# Changing a minibinder against a Stygiobacter DUF1018 protein

The target is a DUF1018 domain-containing protein from an unclassified Stygiobacter.

Target sequence: MKANYKQIQLIKIAQKKLGIDNDTKLEQYGFYGVTTSKDLTPEQADDLIASYERAGFVVYTQPKTDAELKNIEMYGVGKDKYRTLDSRSRDFARSSKLRKIEALWREASESKTDDSLRIFIQNKTGVSHITMLFNEQADSIITALEAMRDRKRERSKIKMRAAR

Starting binder: MSKLEQMMKDLRLMQAEALADFLMQAEEEQAKKYFEQFAKDAKKMVKKLFSKKDAKKLSKEIDKLEEELWNDFMRELDDDDDDDRRRRRRRR

Here is the predicted structure of the unmutated complex.
């Protein structure tokens, strides 16, 4: 039983993002008794992916469950996500703001998905991805999302009082 | 580093991060569509921020990076980079 295409894809993406060279890849596969990622079992592939996540690789492969979203909201989006982008011109939003936007989206929106956030950003700014935001655009989005969150919280409080 | 050179460096980082994100979110066909749209929007951005001459240069770099990054990833995904069977065999 072998790892599926998506697991192999994630391994390759993580290796590229983490800058893992070929000798290191072979050593890591050797830990599982294989010489290629294609020979990993699904469990071994998940374990390798988890080791990359501990090294700073962040994985968002599908819509999150409510429990996962709650954990993200409590602990934030992965703290290393977008960090490579902090070497850009200071005109661009820093990774901390991008992570804040993702966290606020999951709290303030109903859909909570990355795809719906992309659409929201496109409607507000005209760009198709969070990584293109300048500081002032990111601040405007944060303000809008905080207002959405506050209105959602106020509706929740009114609903709770009415149900008493 | 000049503003033009800084933007070329920044674009590589942005396109690489966006590609990785799209591939984690979607299957290959849809991820390619998202990545193509990203490049289109990046070209619009540089047209607003730079002179016509510099924006044309950056737009060419964006197209080059789009093709380069996509092809590198697809080659790496299809390529068995862990395969000892690919040790050199020369036939005479």
């Amino acid at each position: 039983m072998k790892a599926n295409y998506k697991q192999i894809q994630l391994i390759k993406i993580a290796q590229k993002k983490l800058g893992i060279d070929n000798d290191t890849k072979l050593e890591q596969y050797g830990f599982y008794g294989v010489t290629t990622s294609k020979d990993l079992t699904p469990e071994q592939a998940d374990d390798l992916i988890a080791s990359y996540e501990r090294a700073g690789f962040v994985v968002y492969t599908q819509p999150k469950t409510d429990a996962e979203l709650k954990n993200i909201e409590m602990y934030g989006v992965g703290k290393d996500k977008y960090r490579t982008l902090d070497s850009r011109s200071r005109d661009f939003a820093r990774s901390s703001k991008l992570r804040k936007i993702e966290a606020l989206w999951r709290e303030a929106s109903e859909s909570k998905t990355d795809d719906s956030l992309r659409i929201f950003i496109q409607n507000k700014t005209g760009v198709s991805h969070i990584t293109m935001l300048f500081n002032e655009q990111a601040d405007s989005i944060i303000t809008a999302l905080e207002a959405m969150r506050d209105r959602k919280r106020e509706r929740s409080k009114i609903k709770m009082r009415a149900a008493r | 580093m000049s503003k033009l050179e800084q933007m070329m460096k920044d674009l590589r980082l942005m396109q690489a991060e966006a590609l990785a994100d799209f591939l984690m979110q979607a299957e290959e066909e849809q991820a390619k569509k998202y990545f193509e749209q990203f490049a289109k929007d990046a070209k619009k951005m540089v047209k607003k921020l730079f002179s016509k001459k510099d924006a044309k240069k950056l737009s060419k770099e964006i197209d080059k990076l789009e093709e380069e990054l996509w092809n590198d990833f697809m080659r790496e995904l299809d390529d068995d980079d862990d395969d000892d069977r690919r040790r050199r065999r020369r036939r005479r």

All structures and binding outcomes described here were computed, and none was measured.

## Trial 1: D21M

Binder D21, in helix 1, lay against target H129 and hydrogen-bonded to it. With methionine there, the modelled interaction got much weaker. No reliable pose emerged, suggesting that this arrangement of the complex depended on the polar contact. The starting binder remained the working design.

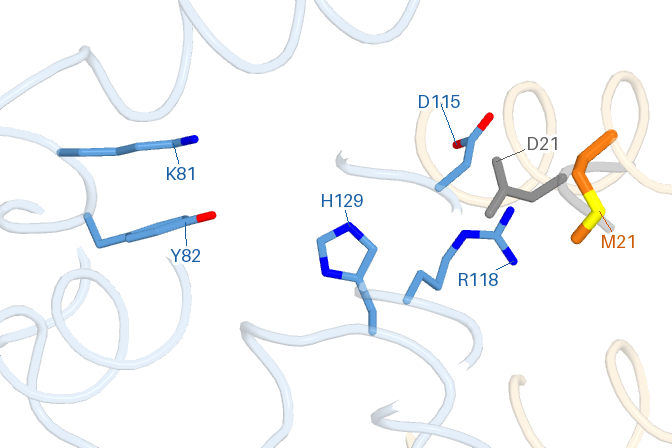
D21M near target K81, Y82 and H129, with the old side chain gray, the new one orange and target residues blue. Throughout, dashed lines are the polar contacts of just the one model drawn; the text counts only contacts that most of the models share.

## Trial 2: M14F+Y34N

Binder M14 packed against target R88, F92 and M132, while Y34 in helix 2 hydrogen-bonded to target D115 and leaned on R118. The pair was strongly disfavored by the calculation and was dropped. The binder could not be placed with confidence. A rigid ring may fit poorly where flexible methionine sat, but the shorter side chain at 34 could also have been responsible.

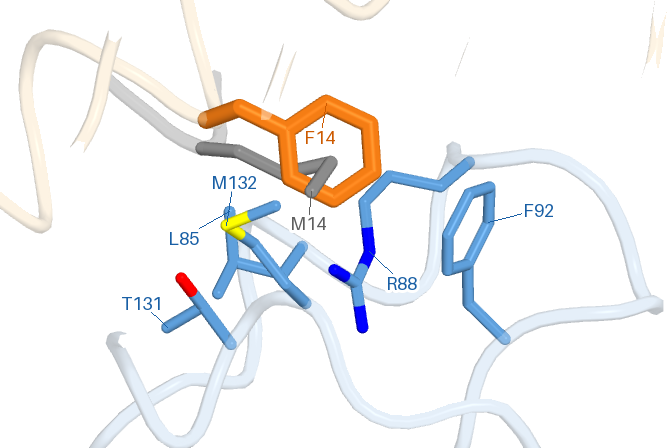
M14F beside target R88, F92 and M132.

## Trial 3: F38E+D78E

Binder F38 rested on target H129 and M132, and D78 in helix 3 only grazed target K38. This variant underperformed badly in silico, with no dependable pose. D78E was chemically mild, so the likelier cause was putting a charge into the packing around F38.

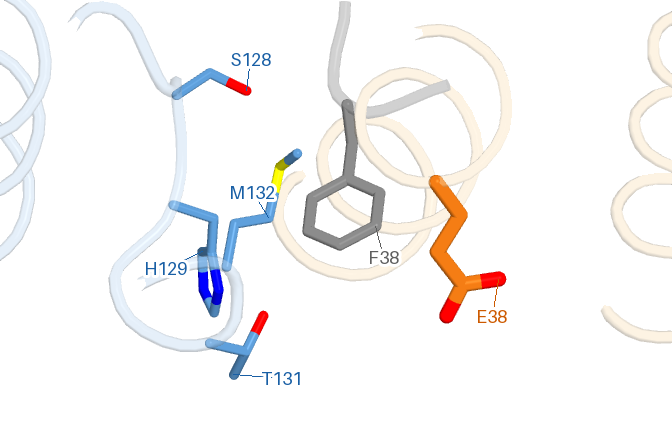
F38E overlaid on the earlier pose, near target H129 and M132.

## Trial 4: D10Y+F22I

Binder D10 hydrogen-bonded to the backbone of target S89 and touched R88 and F92, while F22 packed against target H129. Predicted affinity was far lower, and the binder's position became uncertain. Losing either aspartate's short hydrogen bond or the ring against histidine could account for this.

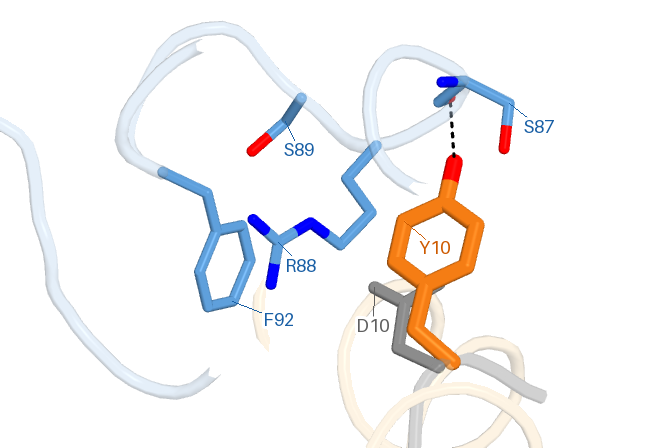
D10Y among target R88, S89 and F92.

## Trial 5: M24Q+Y34E

Binder M24 contacted the hydrophobic target residues L10, I13 and F57, and Y34 met target D115 and R118. Predicted affinity hardly moved, so neither change was kept. Q24 still reached I13 and F57, and E34 formed a salt bridge with R118, which may have offset the contacts given up.

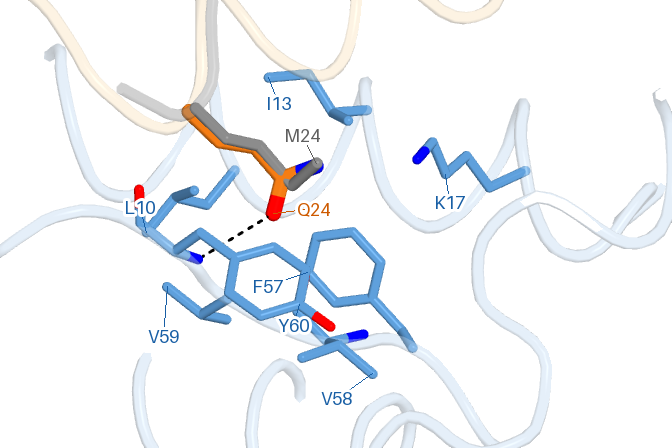
M24Q near target L10, I13 and F57.

## Trial 6: D21E+F22R

Binder D21 and F22 both contacted target H129. Changing them together was predicted to impair binding. E21 sat near the like-charged target D114, and R22 paired with target D115 but also approached the positive R118. Neither retained its H129 contact, although binder Y34 and Q37 now touched that residue. Repulsion and lost packing probably outweighed the new salt bridge.

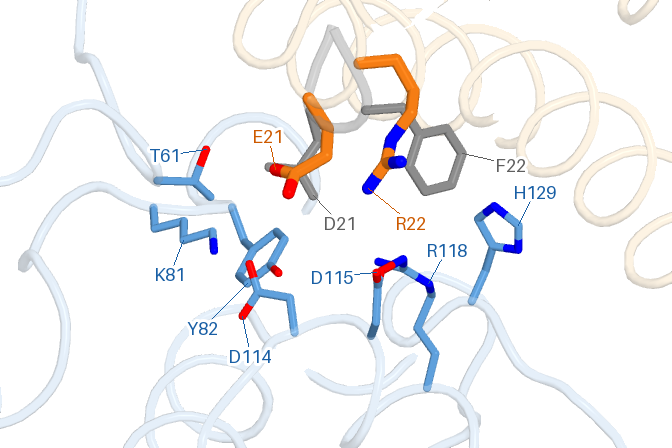
D21E+F22R with target D114, D115, R118 and H129.

## Trial 7: M45F

Binder M45, in helix 2, nestled against target F92, M132 and F134. The calculation heavily disfavored phenylalanine and gave no trustworthy pose. Both side chains are hydrophobic, so shape was the likely problem: methionine can bend into spaces that a ring cannot.

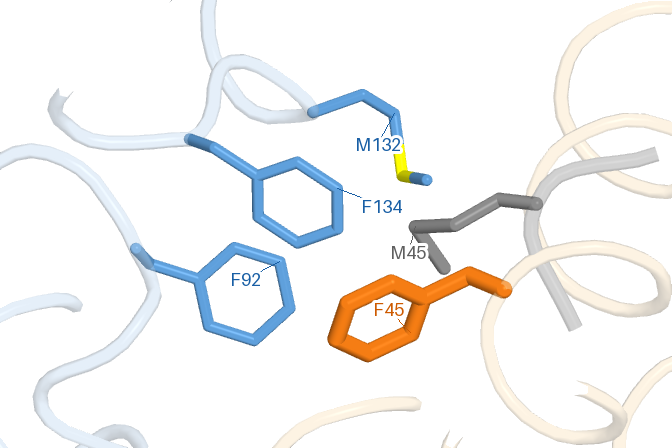
M45F facing target F92, M132 and F134.

## Trial 8: L13N+L49R

Binder L13 brushed target T84, L85, S87 and R88, and L49 packed against target F134. The modelled interaction became far weaker, with no settled placement. Arginine may have spoiled a nonpolar contact, or asparagine, a poor helix former, may have unsettled helix 1.

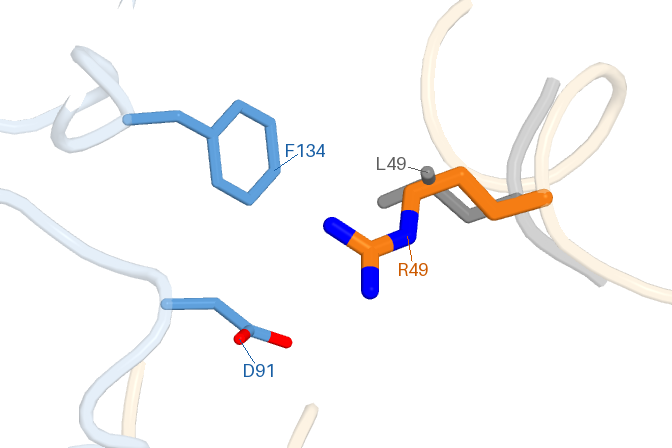
L49R overlaid on the earlier pose, near target D91 and F134.

## Trial 9: Q37S

Binder Q37, in helix 2, made only glancing contact with target S128. Serine was predicted to impair binding severely, and no convincing complex formed. So slight a contact does not explain the result, though serine's weaker preference for helices might have contributed.

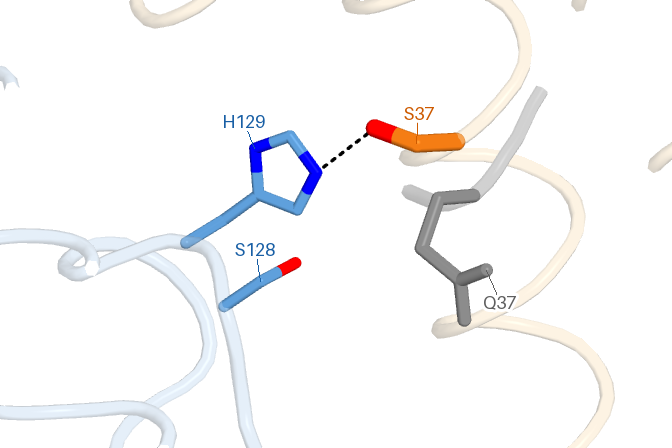
Q37S near target S128 and H129.

## Trial 10: E17W+D41L

Binder E17 formed a salt bridge with target K17 and packed against Y82, L85 and T131. Binder D41 hydrogen-bonded to the side chain and backbone of target S128 and touched M132. The variant underperformed by a wide margin in silico and lacked a credible pose. Leucine could not supply D41's hydrogen bonds, and tryptophan may have been too bulky, but the two effects could not be separated.

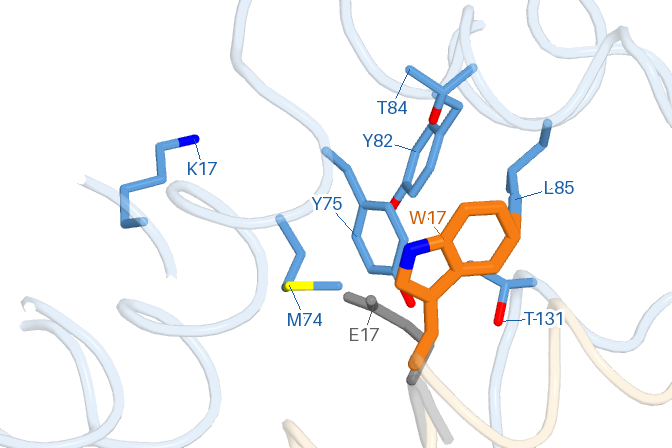
E17W among target K17, Y82, L85 and T131.

## Trial 11: Q37L

Binder Q37, at the fringe of target S128, was now changed to leucine. The modelled interaction stayed about as strong, and glutamine was retained. L37 likewise only skimmed S128. Leucine and glutamine both suit helices better than serine, so this position may matter mainly for the binder's own structure.

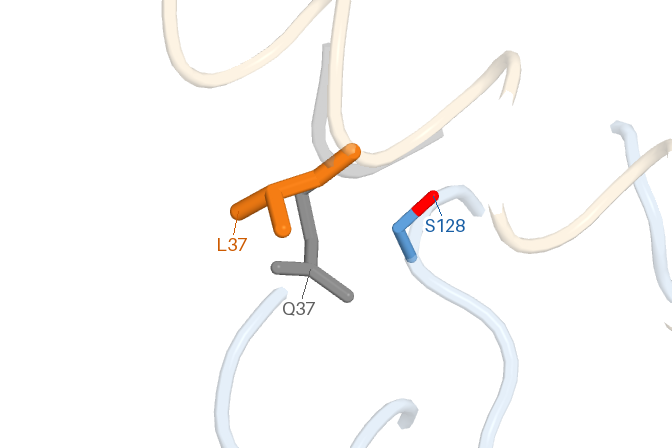
Q37L beside target S128.

## Trial 12: M14R+A42L

Binder M14 lay against target R88, F92 and M132, and A42 scarcely reached M132. Predicted affinity fell sharply, leaving no well-defined pose. Arginine would have brought positive charge close to R88, while leucine could have crowded the packing around M132.

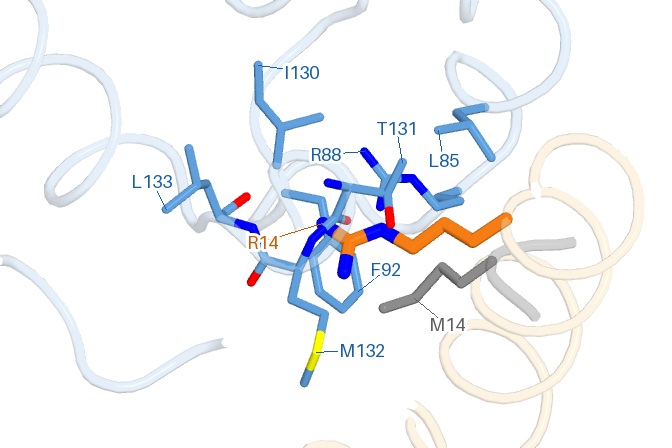
M14R overlaid on the earlier pose, near target R88, F92 and M132.

## Trial 13: L13A+Y34M

Binder L13 lightly touched the target stretch around L85, and Y34 contacted target D115 and R118. This pair performed on a par with the working design in silico and was not adopted. A13 still grazed L85, and M34 packed against R118 without the hydrogen bond to D115. Neither leucine's bulk nor tyrosine's hydroxyl appeared essential.

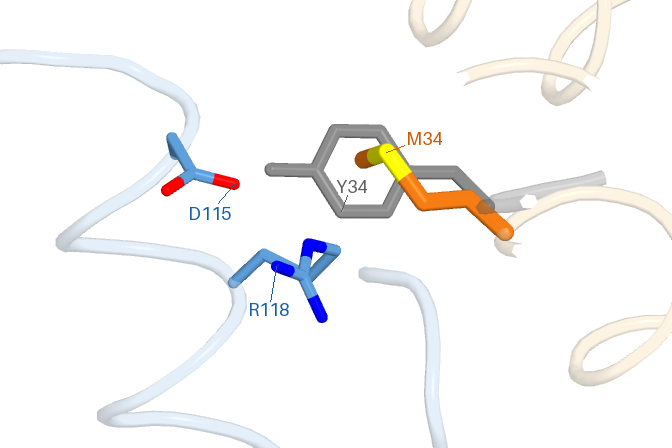
Y34M next to target D115 and R118.

## Trial 14: E17V

Binder E17 paired with target K17 while lying against Y82, L85 and T131. Valine was predicted to improve binding, and this variant became the working design. V17 kept the packing without the salt bridge, suggesting that a compact nonpolar group suited the patch better than a charge.

The pose also shifted, which may have contributed. Binder L23 now packed against target Y5, E27 reached target M1, and D78 formed a salt bridge with target K38. Binder L23 and A26 lost their backbone hydrogen bonds to target K6, and F73 left target I13.

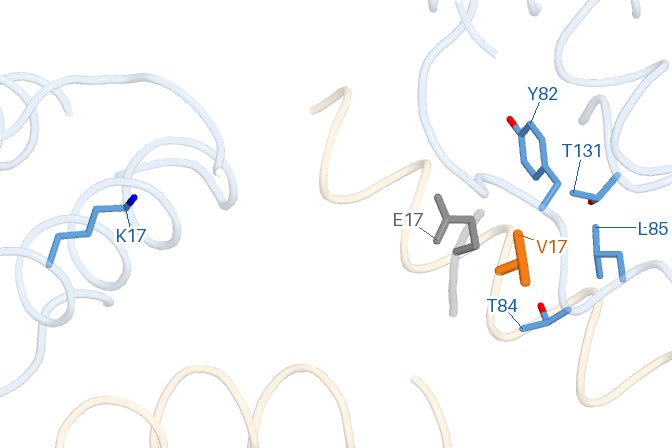
E17V among target K17, Y82, L85 and T131.

## Trial 15: F38R+D80E

Binder F38 packed against target H129 and M132, and D80, in a loop, formed a salt bridge with target K12. The modelled interaction weakened greatly, and no reliable pose was found. D80E preserved the charge, so suspicion fell on position 38, where both charged replacements had now accompanied large losses. Neither had been tested alone.

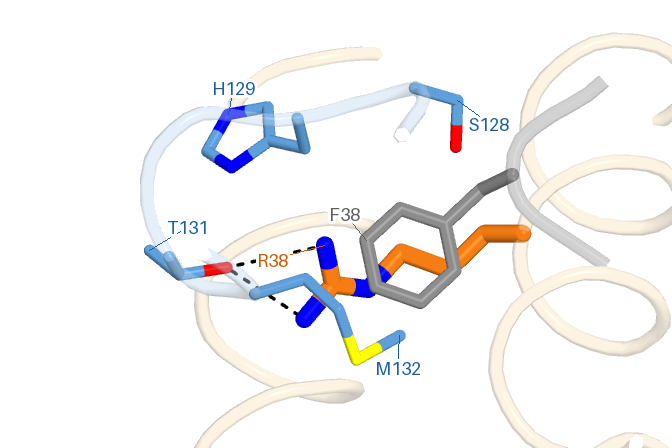
F38R near target S128, H129 and M132.

## Trial 16: D21M+F73M

In the shifted pose, binder D21 still hydrogen-bonded to target H129 and also formed a salt bridge with K81, but lay near the like-charged E102. Binder F73 had no consistent target contact. The pair outperformed the working design in silico and was carried forward.

M21 packed against target Y75, Y82 and H129, while M73 only brushed target Y5 and N71. Binder V17 traded target Y82 for M74, and L13 settled onto target L85. D21M alone had been strongly disfavored in trial 1, so context mattered. The shift after E17V may have let methionine exploit the aromatic patch while removing a repulsion, although F73M could share the credit.

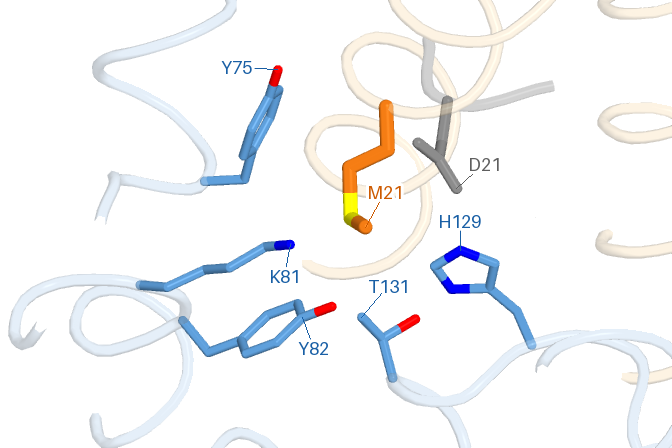
D21M among target Y75, K81, Y82 and H129.

## Trial 17: M24Q+M45F

Binder M24 now packed against target Y5, E68, N71, I72 and Y75, and M45 still met target F92, M132 and F134. Predicted affinity was lower, and the pair was set aside. Q24 retained only Y75, and F45 lost M132. The latter fitted the shape problem inferred in trial 7. Glutamine, tolerated in trial 5, may have cost more now that position 24 faced a different surface.

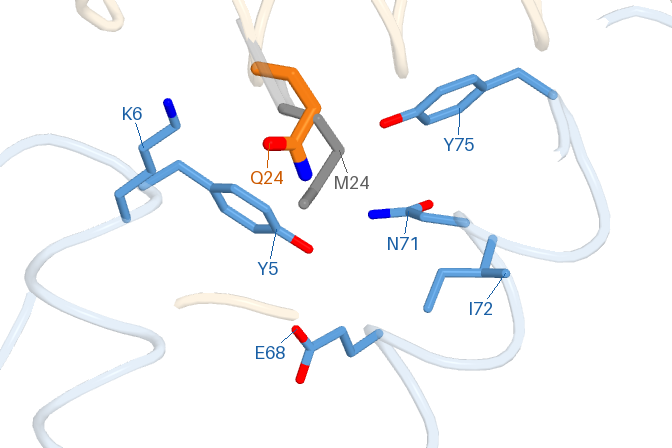
M24Q near target Y5, E68, N71, I72 and Y75.

## Trial 18: E76D+D78F

Binder E76 made a backbone hydrogen bond with target K12, and D78 lay against target K38. The calculation favored the pair, and both changes were kept. F78 packed against target Y5 and I8, whereas D76 merely skimmed target A67 and K70. Binder Q25 lost its packing against target D114. Covering a nonpolar patch with the new ring was the likelier source of the gain, though neither change was isolated.

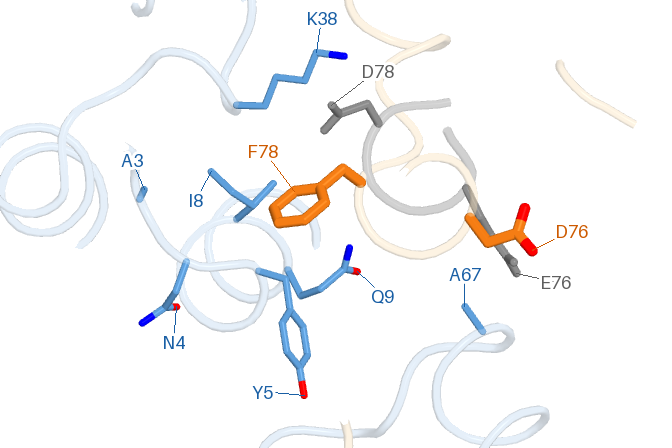
E76D+D78F with target Y5, I8, K38 and A67.

## The resulting design

The best design carried E17V+D21M+F73M+E76D+D78F. It far outperformed the starting binder in silico, with a confidently predicted interface.

Final binder: MSKLEQMMKDLRLMQAVALAMFLMQAEEEQAKKYFEQFAKDAKKMVKKLFSKKDAKKLSKEIDKLEEELWNDMMRDLFDDDDDDRRRRRRRR

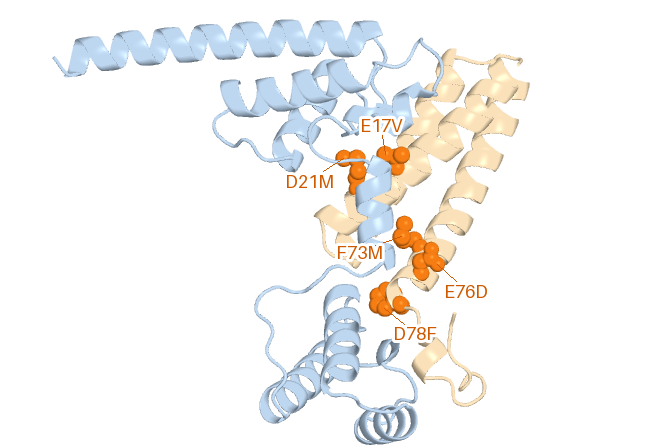
The whole final complex, with the target pale blue, the binder pale orange and side chains that differ from the start as orange spheres.

## What this target wants from a binder

The predictions favor flexible hydrophobic side chains at binder positions 14 and 45 against target F92 and M132, flanked by binder M7 and L49. Around target H129, they favor keeping the rings of binder F22 and F38. Short acidic residues at binder positions 10 and 41 supply hydrogen bonds to target S89 and S128. Most of these preferences are inferred from contacts and paired changes.

The predicted gains came with nonpolar replacements for acidic residues: compact V17 near target M74, Y75 and L85, flexible M21 against target Y75, Y82 and H129, and aromatic F78 on target Y5 and I8. M21 was favored only alongside V17 and M73, and that later pose also appears to want methionine at 24.

The calculations argue against a ring at binder position 45 and serine at 37. Less directly, they discourage charges at 14, 22, 38 and 49, a ring at 14, and great bulk at 17. Positions 13, 34 and 37 allow some latitude, provided the replacement suits a helix.